Engineer: The target is ThiS, a bacterial thiamine biosynthesis protein, with this sequence: MLISVNNQPVPFTSGSSLSSLLQELQFAEKKGIAIAVNQQIVPKSTWATYTLAENDKVTIIQATQGG

The starting design is an antibody Fv: VH: EVQLLESGGGLVQPGGSLRLSCAASGFTFSSSAMGWVRQAPGKGLEWVSSILAGTGNTYYADSVKGRFTISRDNSKNTLYLQMNSLRAEDTAVYYCAKISQLGILPTLDYWGQGTLVTVSS VL: DIQMTQSPSSLSASVGDRVTITCRASQYDGVPVNWYQQKPGKAPKLLIYSTSSLQSGVPSRFSGSGSGTDFTLTISSLQPEDFATYYCQQRYSGRYTFGQGTKVEIK

Predicted starting complex, target first:
Amino acid sequence: MLISVNNQPVPFTSGSSLSSLLQELQFAEKKGIAIAVNQQIVPKSTWATYTLAENDKVTIIQATQGG
Amino acid sequence: EVQLLESGGGLVQPGGSLRLSCAASGFTFSSSAMGWVRQAPGKGLEWVSSILAGTGNTYYADSVKGRFTISRDNSKNTLYLQMNSLRAEDTAVYYCAKISQLGILPTLDYWGQGTLVTVSS
Amino acid sequence: DIQMTQSPSSLSASVGDRVTITCRASQYDGVPVNWYQQKPGKAPKLLIYSTSSLQSGVPSRFSGSGSGTDFTLTISSLQPEDFATYYCQQRYSGRYTFGQGTKVEIK
């Protein structure tokens, strides 16, 4: 299936979780990350069970850190 | 600076086995995904395998699946490729590569100089 | 699976020429492409990531563009050190696919 991550098209496995996406894209180890899907914040506690669908719009928000 | 040094290449008979190593330095190895890319003589680049940081999930090209095993030892900053049931078409220079998060998609941004594997009777 | 087709397979050019190399992905509208340079006997070097972003240390004469499934690497004024083979590459579902390469030779 095709989804969008920060307005970039990303091919992804249908029925997979948000946490699997973040792992595959190497965001799972990043600090200060918030996720919205279709303009709705998805709490970190639900990433492992949040199932993505065709054309979902994922927004990764990463806090700026000094140094 | 990022440095990747492959070793373990050589001449091996068809059906044989070989283990490649890649010594890494200049970055936090345990936080980085890593991969192997090969190039047969006079041919283009072919991705072989990759391994994620954290979970350690592995991915393989169809041409090597079931025969090759990627692994890592974070305490030694070393990436491995175990190659079994080798065939003549596996003859190539094997590059170790660092996979970095430069944009949204992971990117093979630093490469070693390669180690030659020759599979011949 | 994605296939990446480069055009041309090889070209001859003179120093100072403008060189354009194209890459077409077989599917997935708008997925970014990376570009690599490989000189004979050397490892590949990342030039462009995310279609148009220059890797650190890459000269500004290199540029990348594209949309849909069609992508372009441009060298605005070819230099002696640019004679090499260039590869495009796309990633999907943990897999990496390279184009067949474009060899840029001295005319």

How does it sit?

Analyst: Every structure and outcome here is computed, with nothing measured in a lab. H: and L: mark the binder's heavy and light chains, numbered sequentially along each, and unprefixed residues are the target's.

CDR-H3 lies across the site, with H:Ile104 against Val5, Asn6 and Phe27, H:Leu105 on Val10, and H:Pro106 on Leu25 and Gln26. The backbones of H:Ala33 and H:Ile99 hydrogen-bond to Gln26, and CDR-H2 rests on the helix at Gln23. The light chain covers strand residues Leu2, Gln8, Pro9 and Pro11 and reaches Glu24 on the helix.

Engineer: What does H:A33S + L:G94H do?

Analyst: Both original residues make backbone hydrogen bonds, H:Ala33 in CDR-H1 to Gln26 and L:Gly94 in CDR-L3 to Glu24. Predicted affinity is lower than for the start. The serine still bonds to Gln26, but the histidine only packs against Glu24. H:Ile104 picks up Gln8, while CDR-L1 loses contacts with Pro9 and Pro11, suggesting that the light chain shifts.

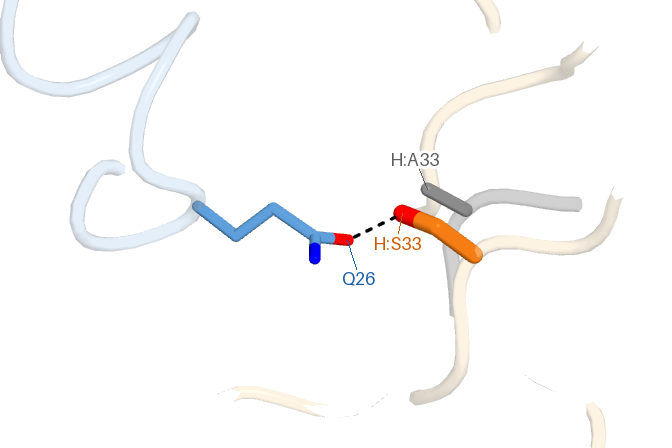
H:A33S beside the target's Gln26, with the old side chain in gray, the new one in orange and target residues in blue. Throughout, dashed lines are the polar contacts of just the one model drawn; only those that persist from model to model count as bonds in the text.

Engineer: And H:A33L + H:I104F?

Analyst: These replace the alanine at Gln26 and the isoleucine against Val5, Asn6 and Phe27. Predicted affinity drops, and the complex cannot be placed reliably. Both side chains grow, so crowding is plausible, though either could be responsible.

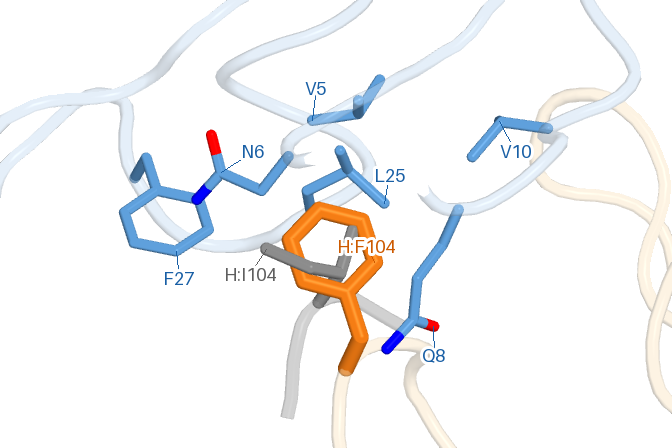
H:I104F with the target's Val5, Asn6, Gln8, Val10, Leu25 and Phe27.

Engineer: What about L:G30K + L:P32L in CDR-L1?

Analyst: L:Gly30 grazes Pro9, and L:Pro32 sits against Gln8. The mutant has lower predicted affinity. Lysine packs on Pro9, leucine keeps Gln8, and H:Gln101 gains a bond to the Leu25 backbone, so the contacts don't explain the loss. Glycine and proline may help shape this loop.

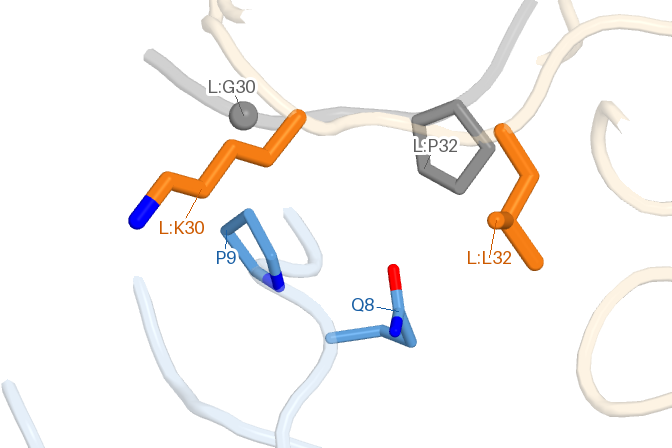
L:P32L and L:G30K near the target's Gln8 and Pro9.

Engineer: How does H:L52S fare alone?

Analyst: H:Leu52 in CDR-H2 leans on Gln23. With serine, predicted affinity is lower and the pose becomes uncertain. A small polar side chain probably cannot cover the helix surface as leucine does.

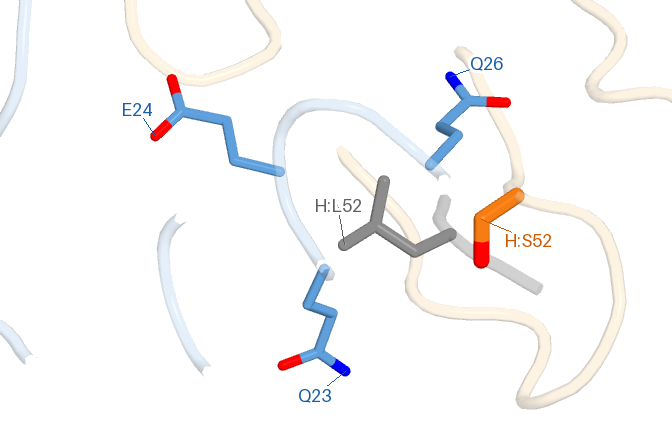
H:L52S with the target's Gln23, Glu24 and Gln26.

Engineer: What happens with H:S32L + H:Q101T?

Analyst: H:Ser32 in CDR-H1 only brushes Gln26, while H:Gln101 in CDR-H3 lies against Phe27 and Lys30. Predicted affinity is higher, making this the running best. Threonine keeps Phe27 and hydrogen-bonds to Gln26 and the Leu25 backbone, while the leucine remains marginal. H:Leu52 also reaches Glu24, and H:Tyr59 bonds to it. A short hydroxyl-bearing side chain seems to suit the end of the helix, but neither mutation is tested alone.

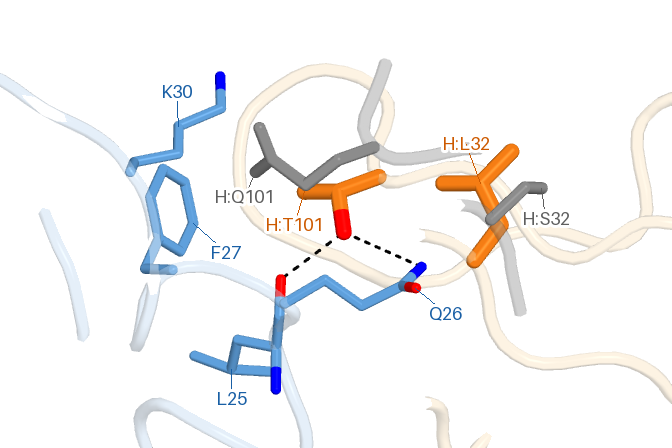
H:Q101T and H:S32L with the target's Leu25, Gln26, Phe27 and Lys30.

Engineer: Building on that, what does H:Y59A + L:D29E give?

Analyst: H:Tyr59 in CDR-H2 has that bond to Glu24, and L:Asp29 in CDR-L1 skims Leu2 and Pro9. Predicted affinity falls below the running best. Alanine makes no lasting contact, and glutamate just grazes Pro9. Although the L:Gly94 backbone bonds to Glu24, H:Leu52 loses Glu24 and H:Ile104 loses Asn6. Removing the tyrosine may loosen the hold on the helix.

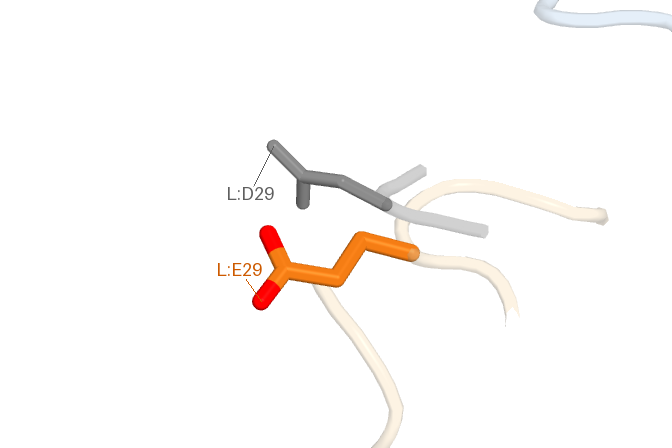
L:D29E, with no target residue close enough to be drawn.

Engineer: And H:I104L + L:S93F?

Analyst: H:Ile104 now touches Val5, Asn6, Gln8 and Phe27. L:Ser93 in CDR-L3 lightly meets Pro11, Phe12, Thr13 and Glu24. Here predicted affinity is lower. Leucine keeps all but Gln8, and phenylalanine packs on Pro11 and Phe12. Isoleucine's branching may fit better, or the new ring may be too bulky.

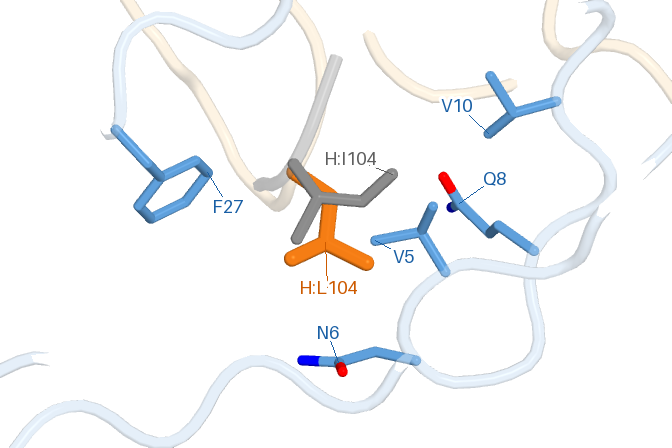
H:I104L with the target's Val5, Asn6, Gln8, Val10 and Phe27.

Engineer: What comes of L:G30T + L:R91L?

Analyst: L:Gly30 is at the edge of Pro9, and L:Arg91 in CDR-L3 forms a salt bridge with Glu24 in the running best. Predicted affinity is far lower, with no dependable pose. Leucine offers the carboxylate neither charge nor a hydrogen bond, which is a likely cost, though replacing the glycine may contribute.

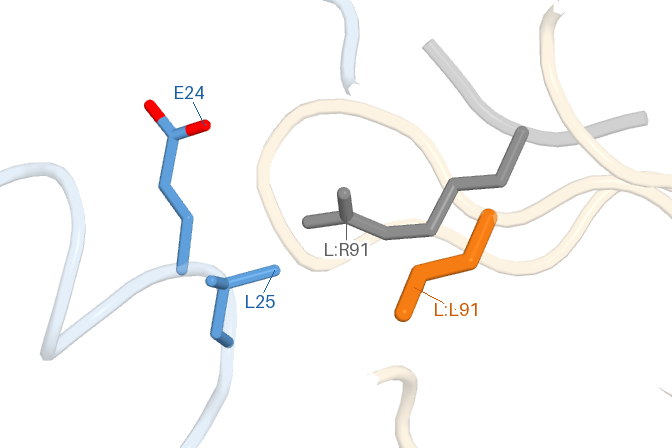
L:R91L with the target's Glu24 and Leu25.

Engineer: How about L:Y28M + L:D29V?

Analyst: In CDR-L1, L:Tyr28 rests on Pro11 and L:Asp29 is barely within reach of Leu2 and Pro9. This brings a large drop in predicted affinity. Methionine finds no stable contact, valine only brushes Leu2, and H:Leu52 loses Glu24. Aromatic rings stack well on proline, so the missing tyrosine is a reasonable suspect, though not an isolated one.

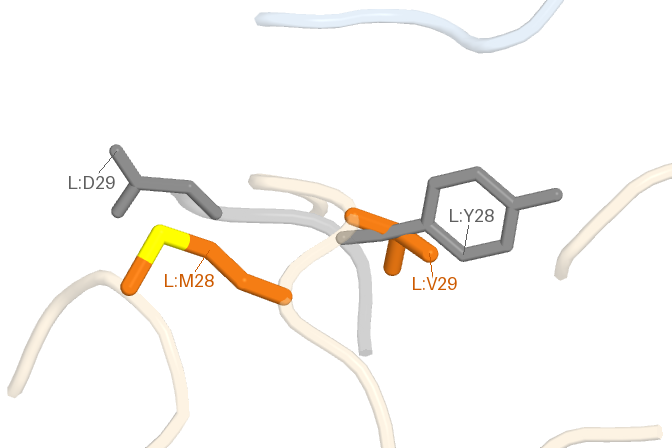
L:D29V and L:Y28M, with the old binder laid onto the new pose and no target residue close enough to be drawn.

Engineer: What does H:I104A do by itself?

Analyst: It trims the side chain that meets Val5, Asn6, Gln8 and Phe27. Predicted affinity is much lower, and no trustworthy pose emerges. A methyl group presumably leaves the hydrophobic patch at Val5 and Phe27 unfilled, which marks the isoleucine as an anchor.

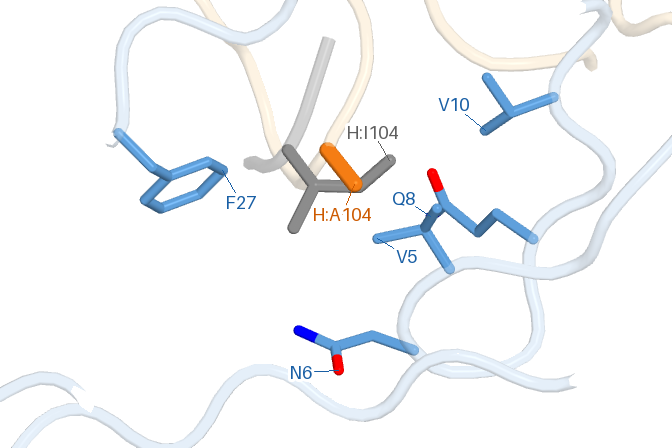
H:I104A with the target's Val5, Asn6, Gln8, Val10 and Phe27.

Engineer: And L:Y92D?

Analyst: L:Tyr92 in CDR-L3 lies against Pro11. Predicted affinity rises, and this mutant becomes the running best. Aspartate touches Pro11 too, so the contacts don't account for the gain. Perhaps a smaller, polar residue sits more easily where L:Tyr28 and L:Val31 already approach that proline.

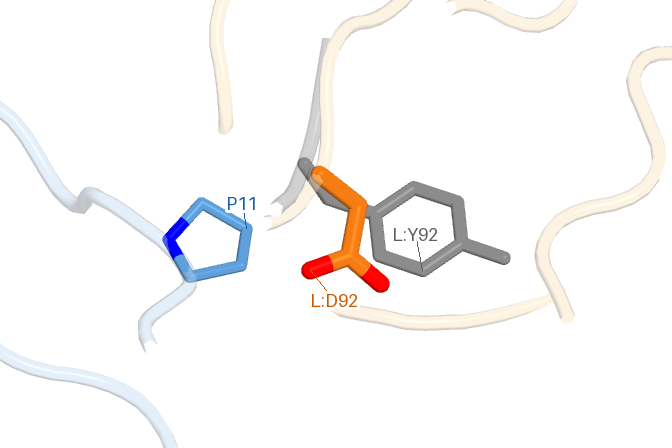
L:Y92D beside the target's Pro11.

Engineer: With that kept, what about H:G103N + L:R91Y?

Analyst: H:Gly103 in CDR-H3 hardly reaches Phe27, and L:Arg91 holds the salt bridge to Glu24. The pair has higher predicted affinity and is carried forward. Tyrosine hydrogen-bonds to Glu24, and the asparagine's backbone bonds to Gln8. L:Pro32 gains packing on Gln8 as H:Ile104 gives it up, and H:Tyr59 loses its Glu24 bond. The credit can't be divided, but Glu24 appears to accept a neutral donor in place of a positive charge.

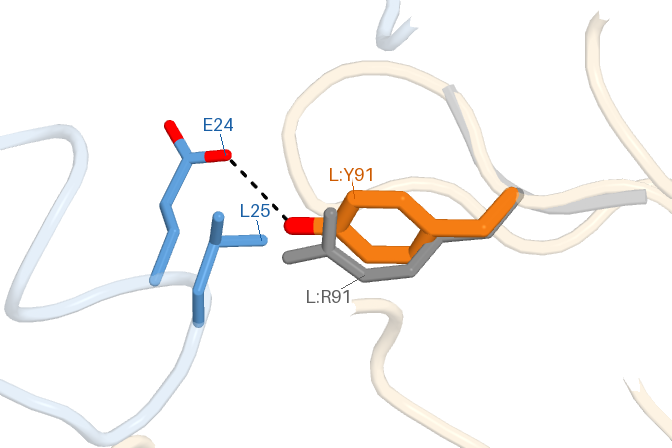
L:R91Y with the target's Glu24 and Leu25.

Engineer: What happens with L:D92Y in this background?

Analyst: That returns tyrosine to where L:Asp92 touches Pro11. Predicted affinity goes down. The tyrosine still packs on Pro11, so the reason stays unclear, but single mutations in both directions now favor aspartate.

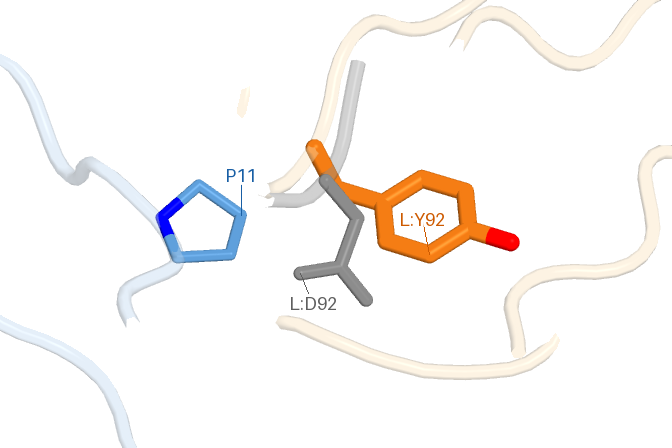
L:D92Y beside the target's Pro11.

Engineer: And H:I104L + L:S93F on the present running best?

Analyst: H:Ile104 contacts Val5, Asn6 and Phe27, and L:Ser93 now hydrogen-bonds to the Phe12 backbone. Predicted affinity is again lower. Leucine keeps the same neighbors, while phenylalanine trades the bond for packing on Phe12, Thr13 and Glu24. H:Tyr59 regains Glu24 and H:Thr101 packs on Leu25, but H:Thr101 leaves Phe27, H:Leu105 leaves Val10 and L:Asp92 leaves Pro11. The ring may push the binder out of position, though the two mutations are never separated.

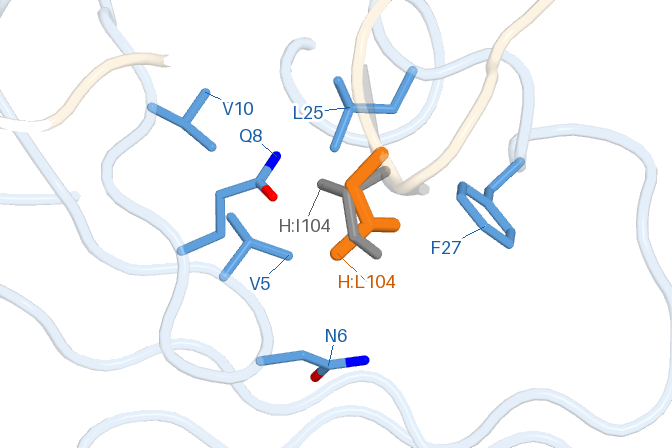
H:I104L with the target's Val5, Asn6, Gln8, Val10, Leu25 and Phe27.

Engineer: What does H:L52Q + H:Y59F do in CDR-H2?

Analyst: H:Leu52 covers Gln23 and Glu24, while H:Tyr59 now only grazes Glu24. The result is lower predicted affinity. Glutamine keeps just Gln23, phenylalanine has no consistent contact, and H:Asn103 loses its bond to Gln8. Together with the serine result, this suggests that H:52 prefers a nonpolar side chain, although the lost tyrosine hydroxyl could also matter.

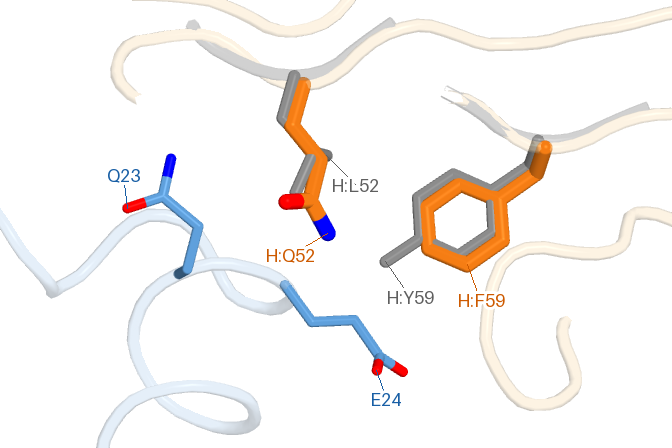
H:L52Q and H:Y59F with the target's Gln23 and Glu24.

Engineer: And H:T55V + H:S100Q?

Analyst: H:Thr55 in CDR-H2 sits against Gln23, and H:Ser100 in CDR-H3 brushes Gln26. Predicted affinity is essentially unchanged, so the running best stays. Valine scarcely meets Gln23, glutamine remains marginal at Gln26, and H:Thr101 gains packing on Leu25. These look like tolerant edge positions, unless opposing effects cancel.

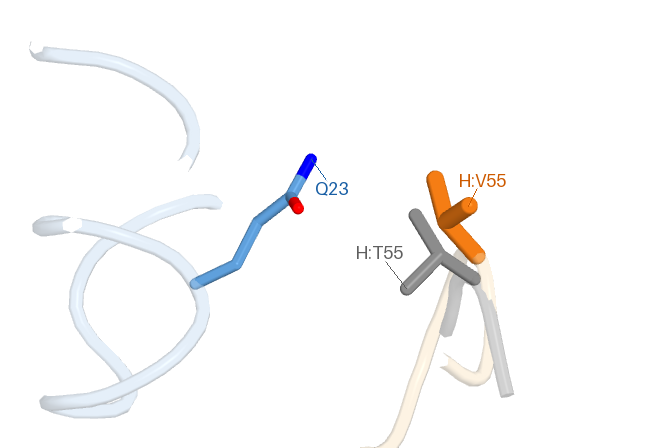
H:T55V beside the target's Gln23.

Engineer: Which design comes out best overall?

Analyst: The one carrying H:S32L + H:Q101T + H:G103N + L:R91Y + L:Y92D. Its predicted affinity is far higher than the start's, and its interface is modelled with confidence. Its sequence is: VH: EVQLLESGGGLVQPGGSLRLSCAASGFTFSSLAMGWVRQAPGKGLEWVSSILAGTGNTYYADSVKGRFTISRDNSKNTLYLQMNSLRAEDTAVYYCAKISTLNILPTLDYWGQGTLVTVSS VL: DIQMTQSPSSLSASVGDRVTITCRASQYDGVPVNWYQQKPGKAPKLLIYSTSSLQSGVPSRFSGSGSGTDFTLTISSLQPEDFATYYCQQYDSGRYTFGQGTKVEIK

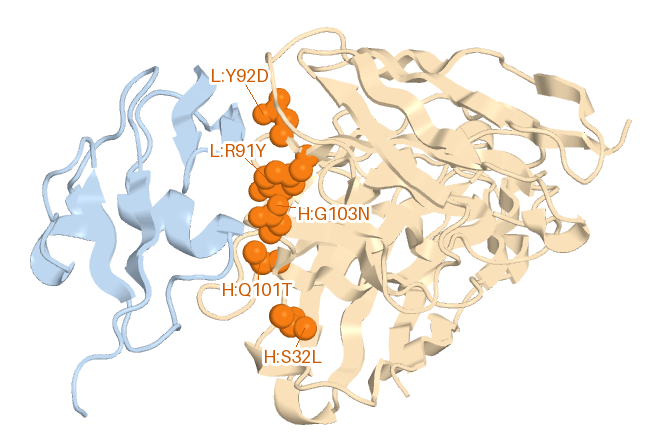
The whole final complex, with the target in pale blue, the binder in pale orange and the side chains that differ from the start as orange spheres.

Engineer: So what does this target want from a binder?

Analyst: The predictions favor hydrophobic anchors ringed by hydrogen bonds. The clearest anchors are isoleucine at H:104, against Val5 and Phe27, and leucine at H:52, over Gln23 and Glu24. H:Leu105 and H:Pro106 extend the packing to Val10 and Leu25. Around Pro11, the favored arrangement is aromatic L:Tyr28 with small, polar L:Asp92.

The polar positions have support mostly from paired mutations. They point to threonine at H:101 for Gln26 and the Leu25 backbone, a donor such as tyrosine at L:91 for Glu24, and serine at L:93 for the Phe12 backbone. Gln26 also takes backbone bonds from H:Ala33 and H:Ile99, while Gln8 bonds to L:Ser50 and the H:Asn103 backbone.

The predictions argue against shrinking either anchor or putting tyrosine at L:92. Less firmly, they discourage reshaping H:104, a purely nonpolar side chain at L:91, a bulky ring at L:93, and replacing L:Tyr28, H:Tyr59 or the glycine and proline of CDR-L1. Added contacts alone do not assure higher predicted affinity.